Designing a minibinder against a DUF4198 protein

The target was a DUF4198 domain-containing protein from Pseudomonadaceae.

Target sequence: MKPNLKWACLAFAICLPLSAEAHRIWMLPSSTVLSETDTWITVDAAVSNNLFYFDKVPLRLEGIGKPPQPGQAPGQGKASQPRQAAAQGKGPQPVAGGGRSPNKLQITAPDGSSVAPENGHVGHYRTTFDVHLTQKGTYKLAMLNNGSLLATWKENGQVRHWKGKREDLAAHVPSLASELKIGQGDSRLETFVTLGQPTETVLKPTNYGLELVPITHPNDLVAGESAEFYFLLDGKPATDLDVIIIPSGQRYRNEANELKFKTDAQGKFSVTWPSAGIYGLHADLTTPEGAVKPATERFASYSATLEVLTP

Starting binder sequence: DFDNSSDDIELTDEFFSALMRALEEQFDFDDDNVIVTILKSKKVGKRYLLVVDIDGDEEELEVYSDDD

All structures and binding outcomes here came from computation, not from experiment.

The first candidate, D32N, was predicted to be neutral. Binder residue 32 lay in a loop against the target's Gly164, charged or not, so its charge seemed to matter little here. The starting design remained the current lead.

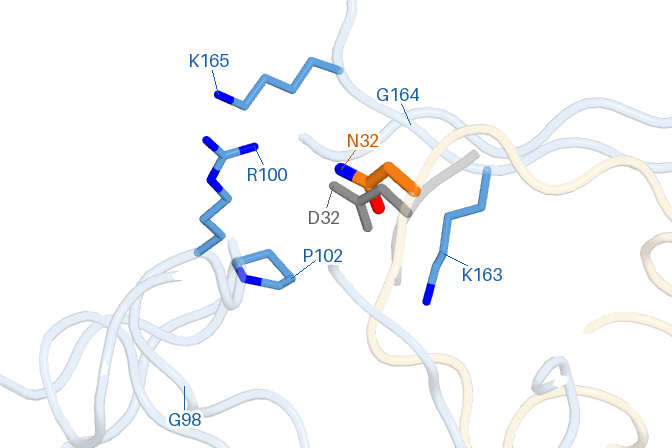
D32N near target Lys163 and Gly164, with the old side chain gray, the new one orange and target residues blue. The close-ups each come from a single predicted structure, whose polar contacts are dashed; the description keeps to bonds found in a majority of the models.

L39K outperformed the starting design in silico and became the current lead. Leucine and lysine alike only grazed target Gln158 from the binder's first strand. The pose shifted, however, and binder Ser6 and Asp7 gained hydrogen bonds to target Val159 and Lys154, respectively. The benefit may therefore have been indirect.

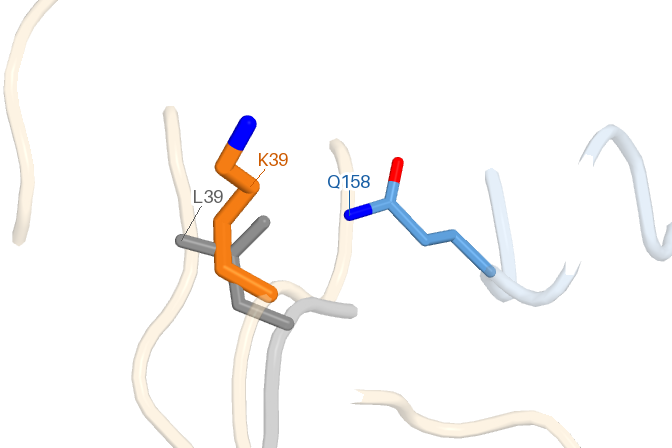
L39K beside target Gln158.

E24Y was predicted to impair binding and was dropped. In the binder's helix, Glu24 had brushed target Leu150 and Lys163, whereas the tyrosine settled against target Phe299. The new Ser6 and Asp7 bonds disappeared, and binder Glu25 approached the like-charged target Asp284, perhaps outweighing the aromatic contact.

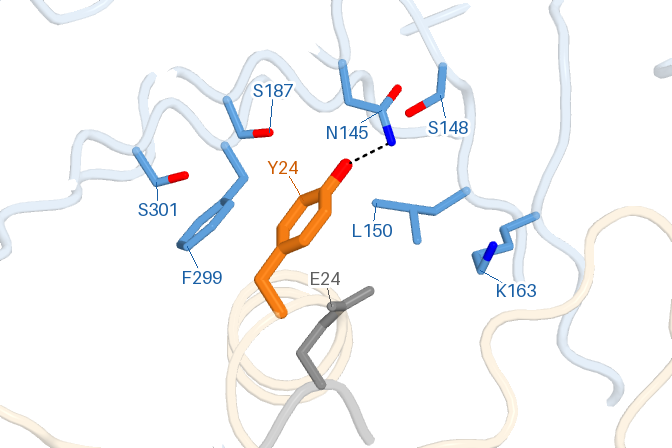
E24Y with target Leu150, Lys163 and Phe299.

E25M/Q26I underperformed the current lead in silico. Binder Met25 rested on target His23 and Arg24 but lacked the glutamate's backbone bond to His23, while Ile26 hardly reached the target. The Ser6 and Asp7 bonds were lost again.

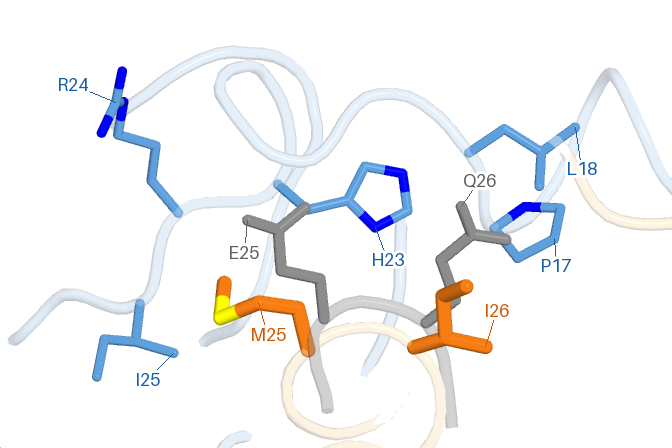
E25M/Q26I near target Leu18, His23 and Arg24, with the old binder laid onto the new pose.

F16H/Y64L was predicted to be harmless, though no improvement, and was not kept. In the helix, Phe16 had covered target Ala151, Thr152, Lys181, Ile182, Gly183 and Phe299. Histidine covered less but hydrogen-bonded to target Thr152 and the Leu150 backbone, possibly in compensation. Binder position 64 traded a hydrogen bond and packing at target Cys15 for packing on Leu18.

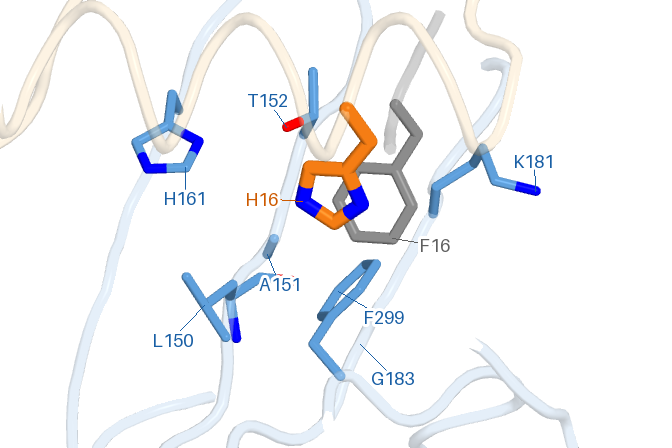
F16H among target Leu150, Thr152, Lys181 and Phe299.

A18F/D31N was less likely to bind, by the model. Neither alanine nor phenylalanine at binder position 18 made steady contact, and Asn31 lost the aspartate's faint touch on target Gly98 and Gly99. These local changes explained little, though the Ser6 and Asp7 bonds also vanished.

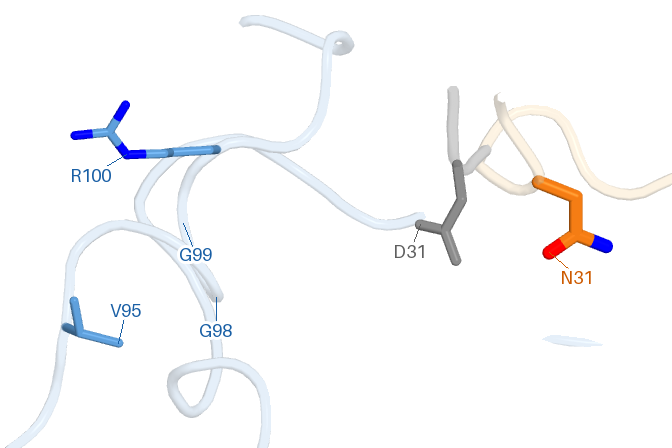
D31N near target Gly98, Gly99 and Arg100.

I38V was predicted to be deleterious. Both residues paired their backbone with target Val159 and packed against it. Valine is one carbon smaller, however, and binder Ser6 lost its own hold on Val159, suggesting that this corner depended on a precise fit.

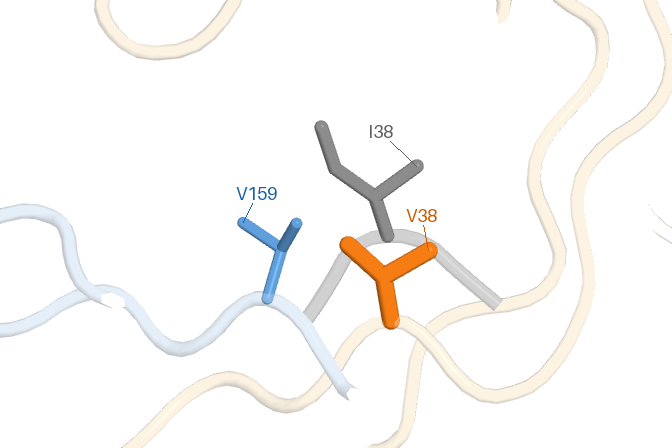
I38V against target Val159.

S5E/M20L was predicted to be very harmful. Binder Glu5 lost the serine's light touch on target Gly157, and the Ser6 and Asp7 bonds went too. Leu20 kept the methionine's contacts with target Leu150 and Phe299 and added Thr152, so no loss of packing was evident there. Either substitution could have been responsible.

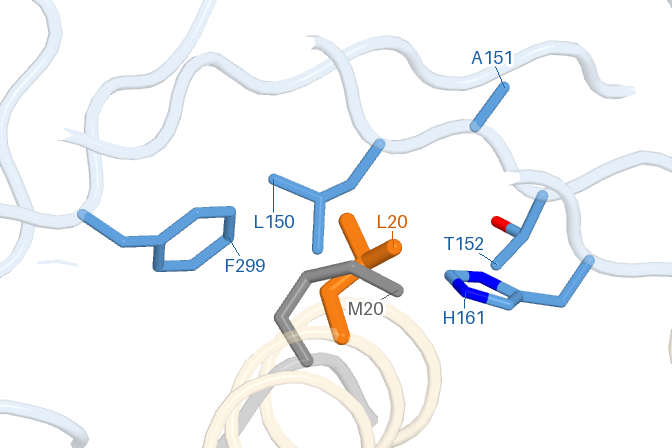
M20L among target Leu150, Thr152 and Phe299.

I9F/F16I also underperformed in silico. Binder Phe9 gave up the isoleucine's backbone bond to target Lys154, and Ile16 touched only Thr152 and Lys181 of the broad patch Phe16 had covered. A branched side chain probably filled that surface less well than a flat ring, although it was not tested alone.

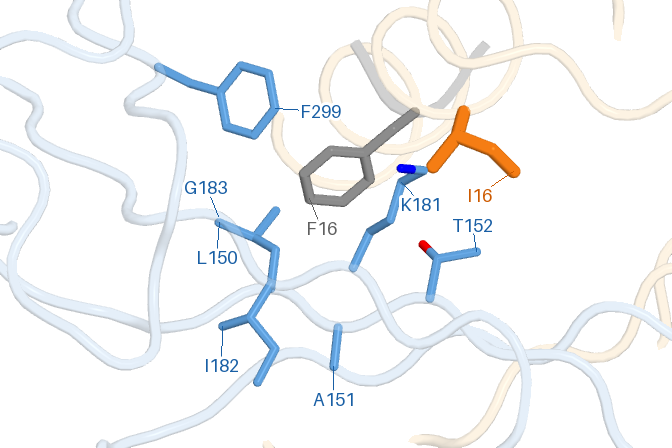
F16I with target Thr152, Lys181, Gly183 and Phe299.

S5N/E24Y was predicted to improve binding and became the current lead. This time binder Tyr24 lay against target Leu150, His161 and Lys163 and hydrogen-bonded to His161, using both its ring and its hydroxyl. Binder Arg21 and Asp32 gained salt bridges to target Asp284 and Lys163, respectively. Since E24Y alone had fared worse, Asn5 made the difference in this pairing, though its slight contact with target Gly157 did not explain how.

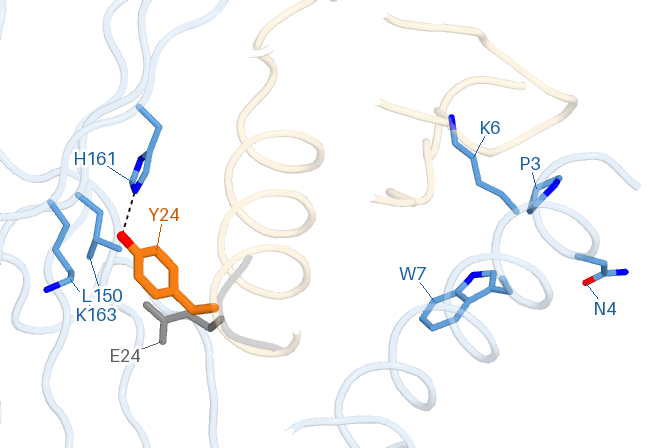
E24Y with target Leu150, His161 and Lys163.

F29V/I38M was far less likely to bind, by the model. Binder position 29 still skimmed target Lys163, and Met38 still paired with Val159. Elsewhere, binder Ser6 lost its backbone bond to target Gly157, Phe16 left Phe299, and Tyr24 lost its bond to His161. Similar local contacts thus accompanied a wider loosening.

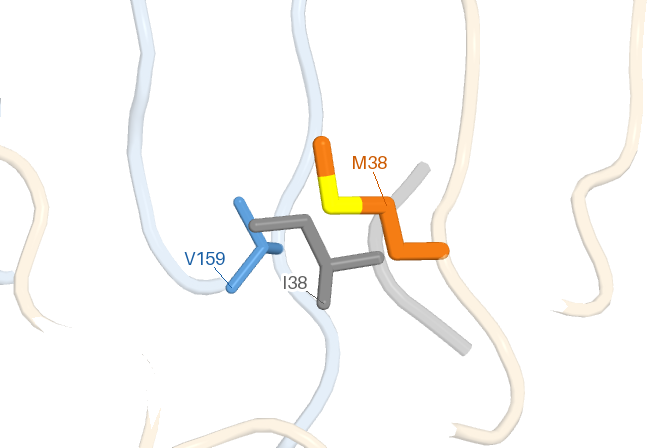
I38M against target Val159.

N5S/M20F was predicted to be strongly deleterious. Binder Phe20 kept target Leu150 and Phe299 but lost the methionine's contact with His161. Ser5 made no steady contact, and Ser6 let go of target Gly157 and Val159. Removing Asn5, which had rescued the Tyr24 design, may have mattered as much as adding the ring.

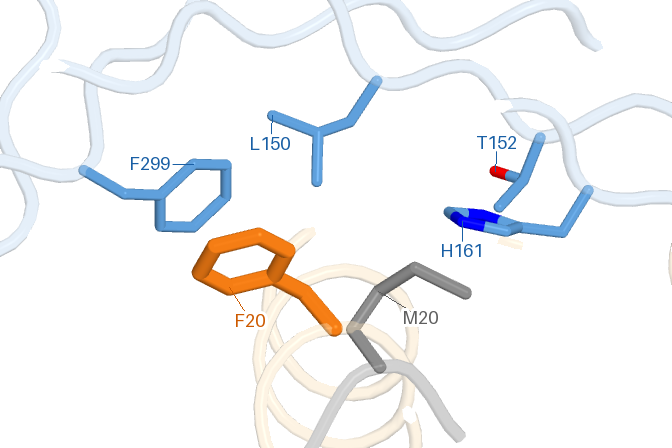
M20F among target Leu150, His161 and Phe299.

Y24N/Q26A underperformed by a wide margin in silico. The shorter binder Asn24 kept only target Leu150, losing His161 and Lys163, while Ala26 lacked the glutamine's backbone bond to target His23. Both substitutions removed contacts, and Ser6 again came loose.

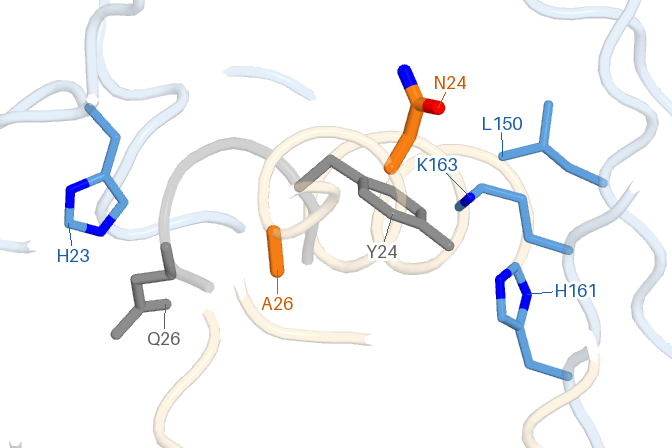
Y24N/Q26A with target His23, Leu150, His161 and Lys163.

Y24N/E25M/N33E/T37V was predicted to impair binding severely. Binder Asn24 bonded to target Lys163 but left His161, and Met25 lost the bonds to target His23. Glu33 merely leaned on target Trp162, where asparagine had hydrogen-bonded to it and paired with the Lys163 backbone. Val37, lacking threonine's hydroxyl, lost the bond to target Arg160. These polar losses plausibly added up.

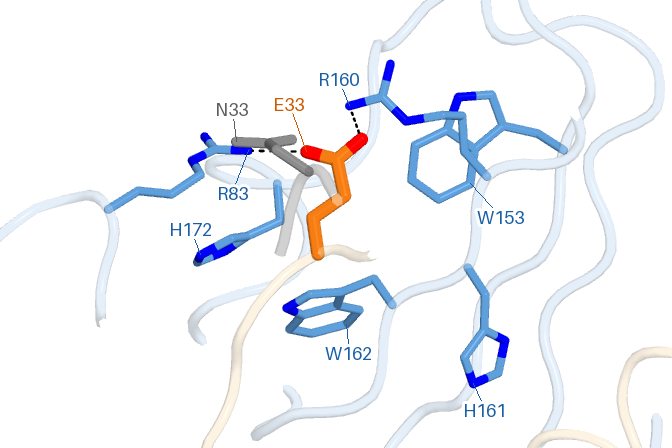
N33E near target Trp162 and His172, with the old binder laid onto the new pose.

M20Y/F29P/D30S/D31Y was predicted to be beneficial and became the current lead. Binder Tyr20 kept target Leu150 and Phe299, exchanging His161 for Gly185. The loop after the helix, previously in light contact, now engaged closely. Pro29 nestled against the hydrophobic target residues Ile25, Val47 and Leu59, and Ser30 paired with the target's Ser101 backbone. Tyr31 packed and hydrogen-bonded with target Arg100, while its backbone bonded to Lys163. Proline may have helped shape the loop, but no single substitution could be credited.

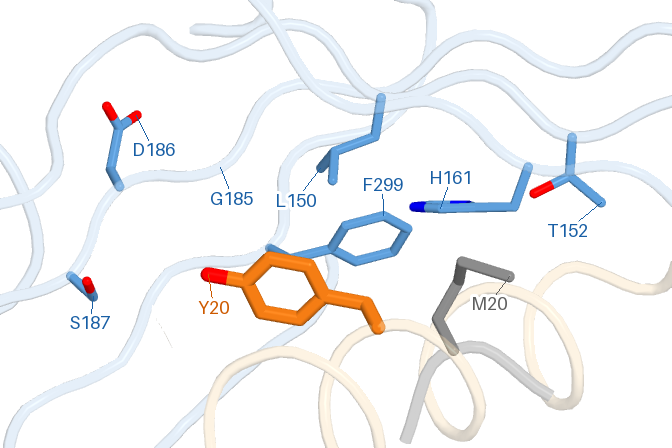
M20Y among target Leu150, Gly185 and Phe299.

That candidate was the best overall. It carried S5N/M20Y/E24Y/F29P/D30S/D31Y/L39K and far outperformed the starting design in silico, with a confidently predicted interface.

Final binder sequence: DFDNNSDDIELTDEFFSALYRALYEQFDPSYDNVIVTIKKSKKVGKRYLLVVDIDGDEEELEVYSDDD

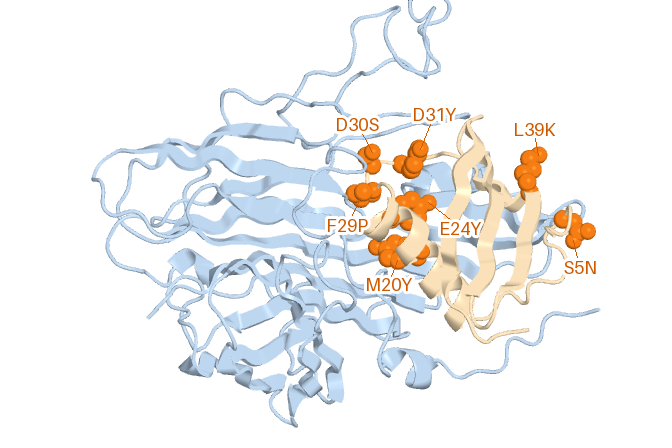
The final complex, with the target pale blue, the binder pale orange and side chains that differ from the start as orange spheres.

The predictions favored a binder that paired with the target's strand from Val159 to Lys163 through the backbones of Ile38, Val36 and Asn33. Isoleucine was preferred at binder position 38, with hydrogen-bonding side chains at 33 and 37. Nearby, binder Ser6, Asp7 and Ile9 held the target between Lys154 and Val159. Every candidate that underperformed had lost some contact from Ser6, often after a distant substitution.

On the helix, the predictions favored rings over the target surface around Leu150, His161 and Phe299: phenylalanine, or possibly histidine, at binder position 16, tyrosine at 24 together with Asn5, and tyrosine at 20 together with the Pro29, Ser30 and Tyr31 loop. Binder Asp13, Arg21 and Asp32 supplied opposite charges for target Lys181, Asp284 and Lys163, respectively.

The models argued against valine at binder position 38 and, less certainly because they came in combinations, against methionine there, isoleucine at 16, leucine or phenylalanine at 20, asparagine at 24, and replacing Asn33 and Thr37.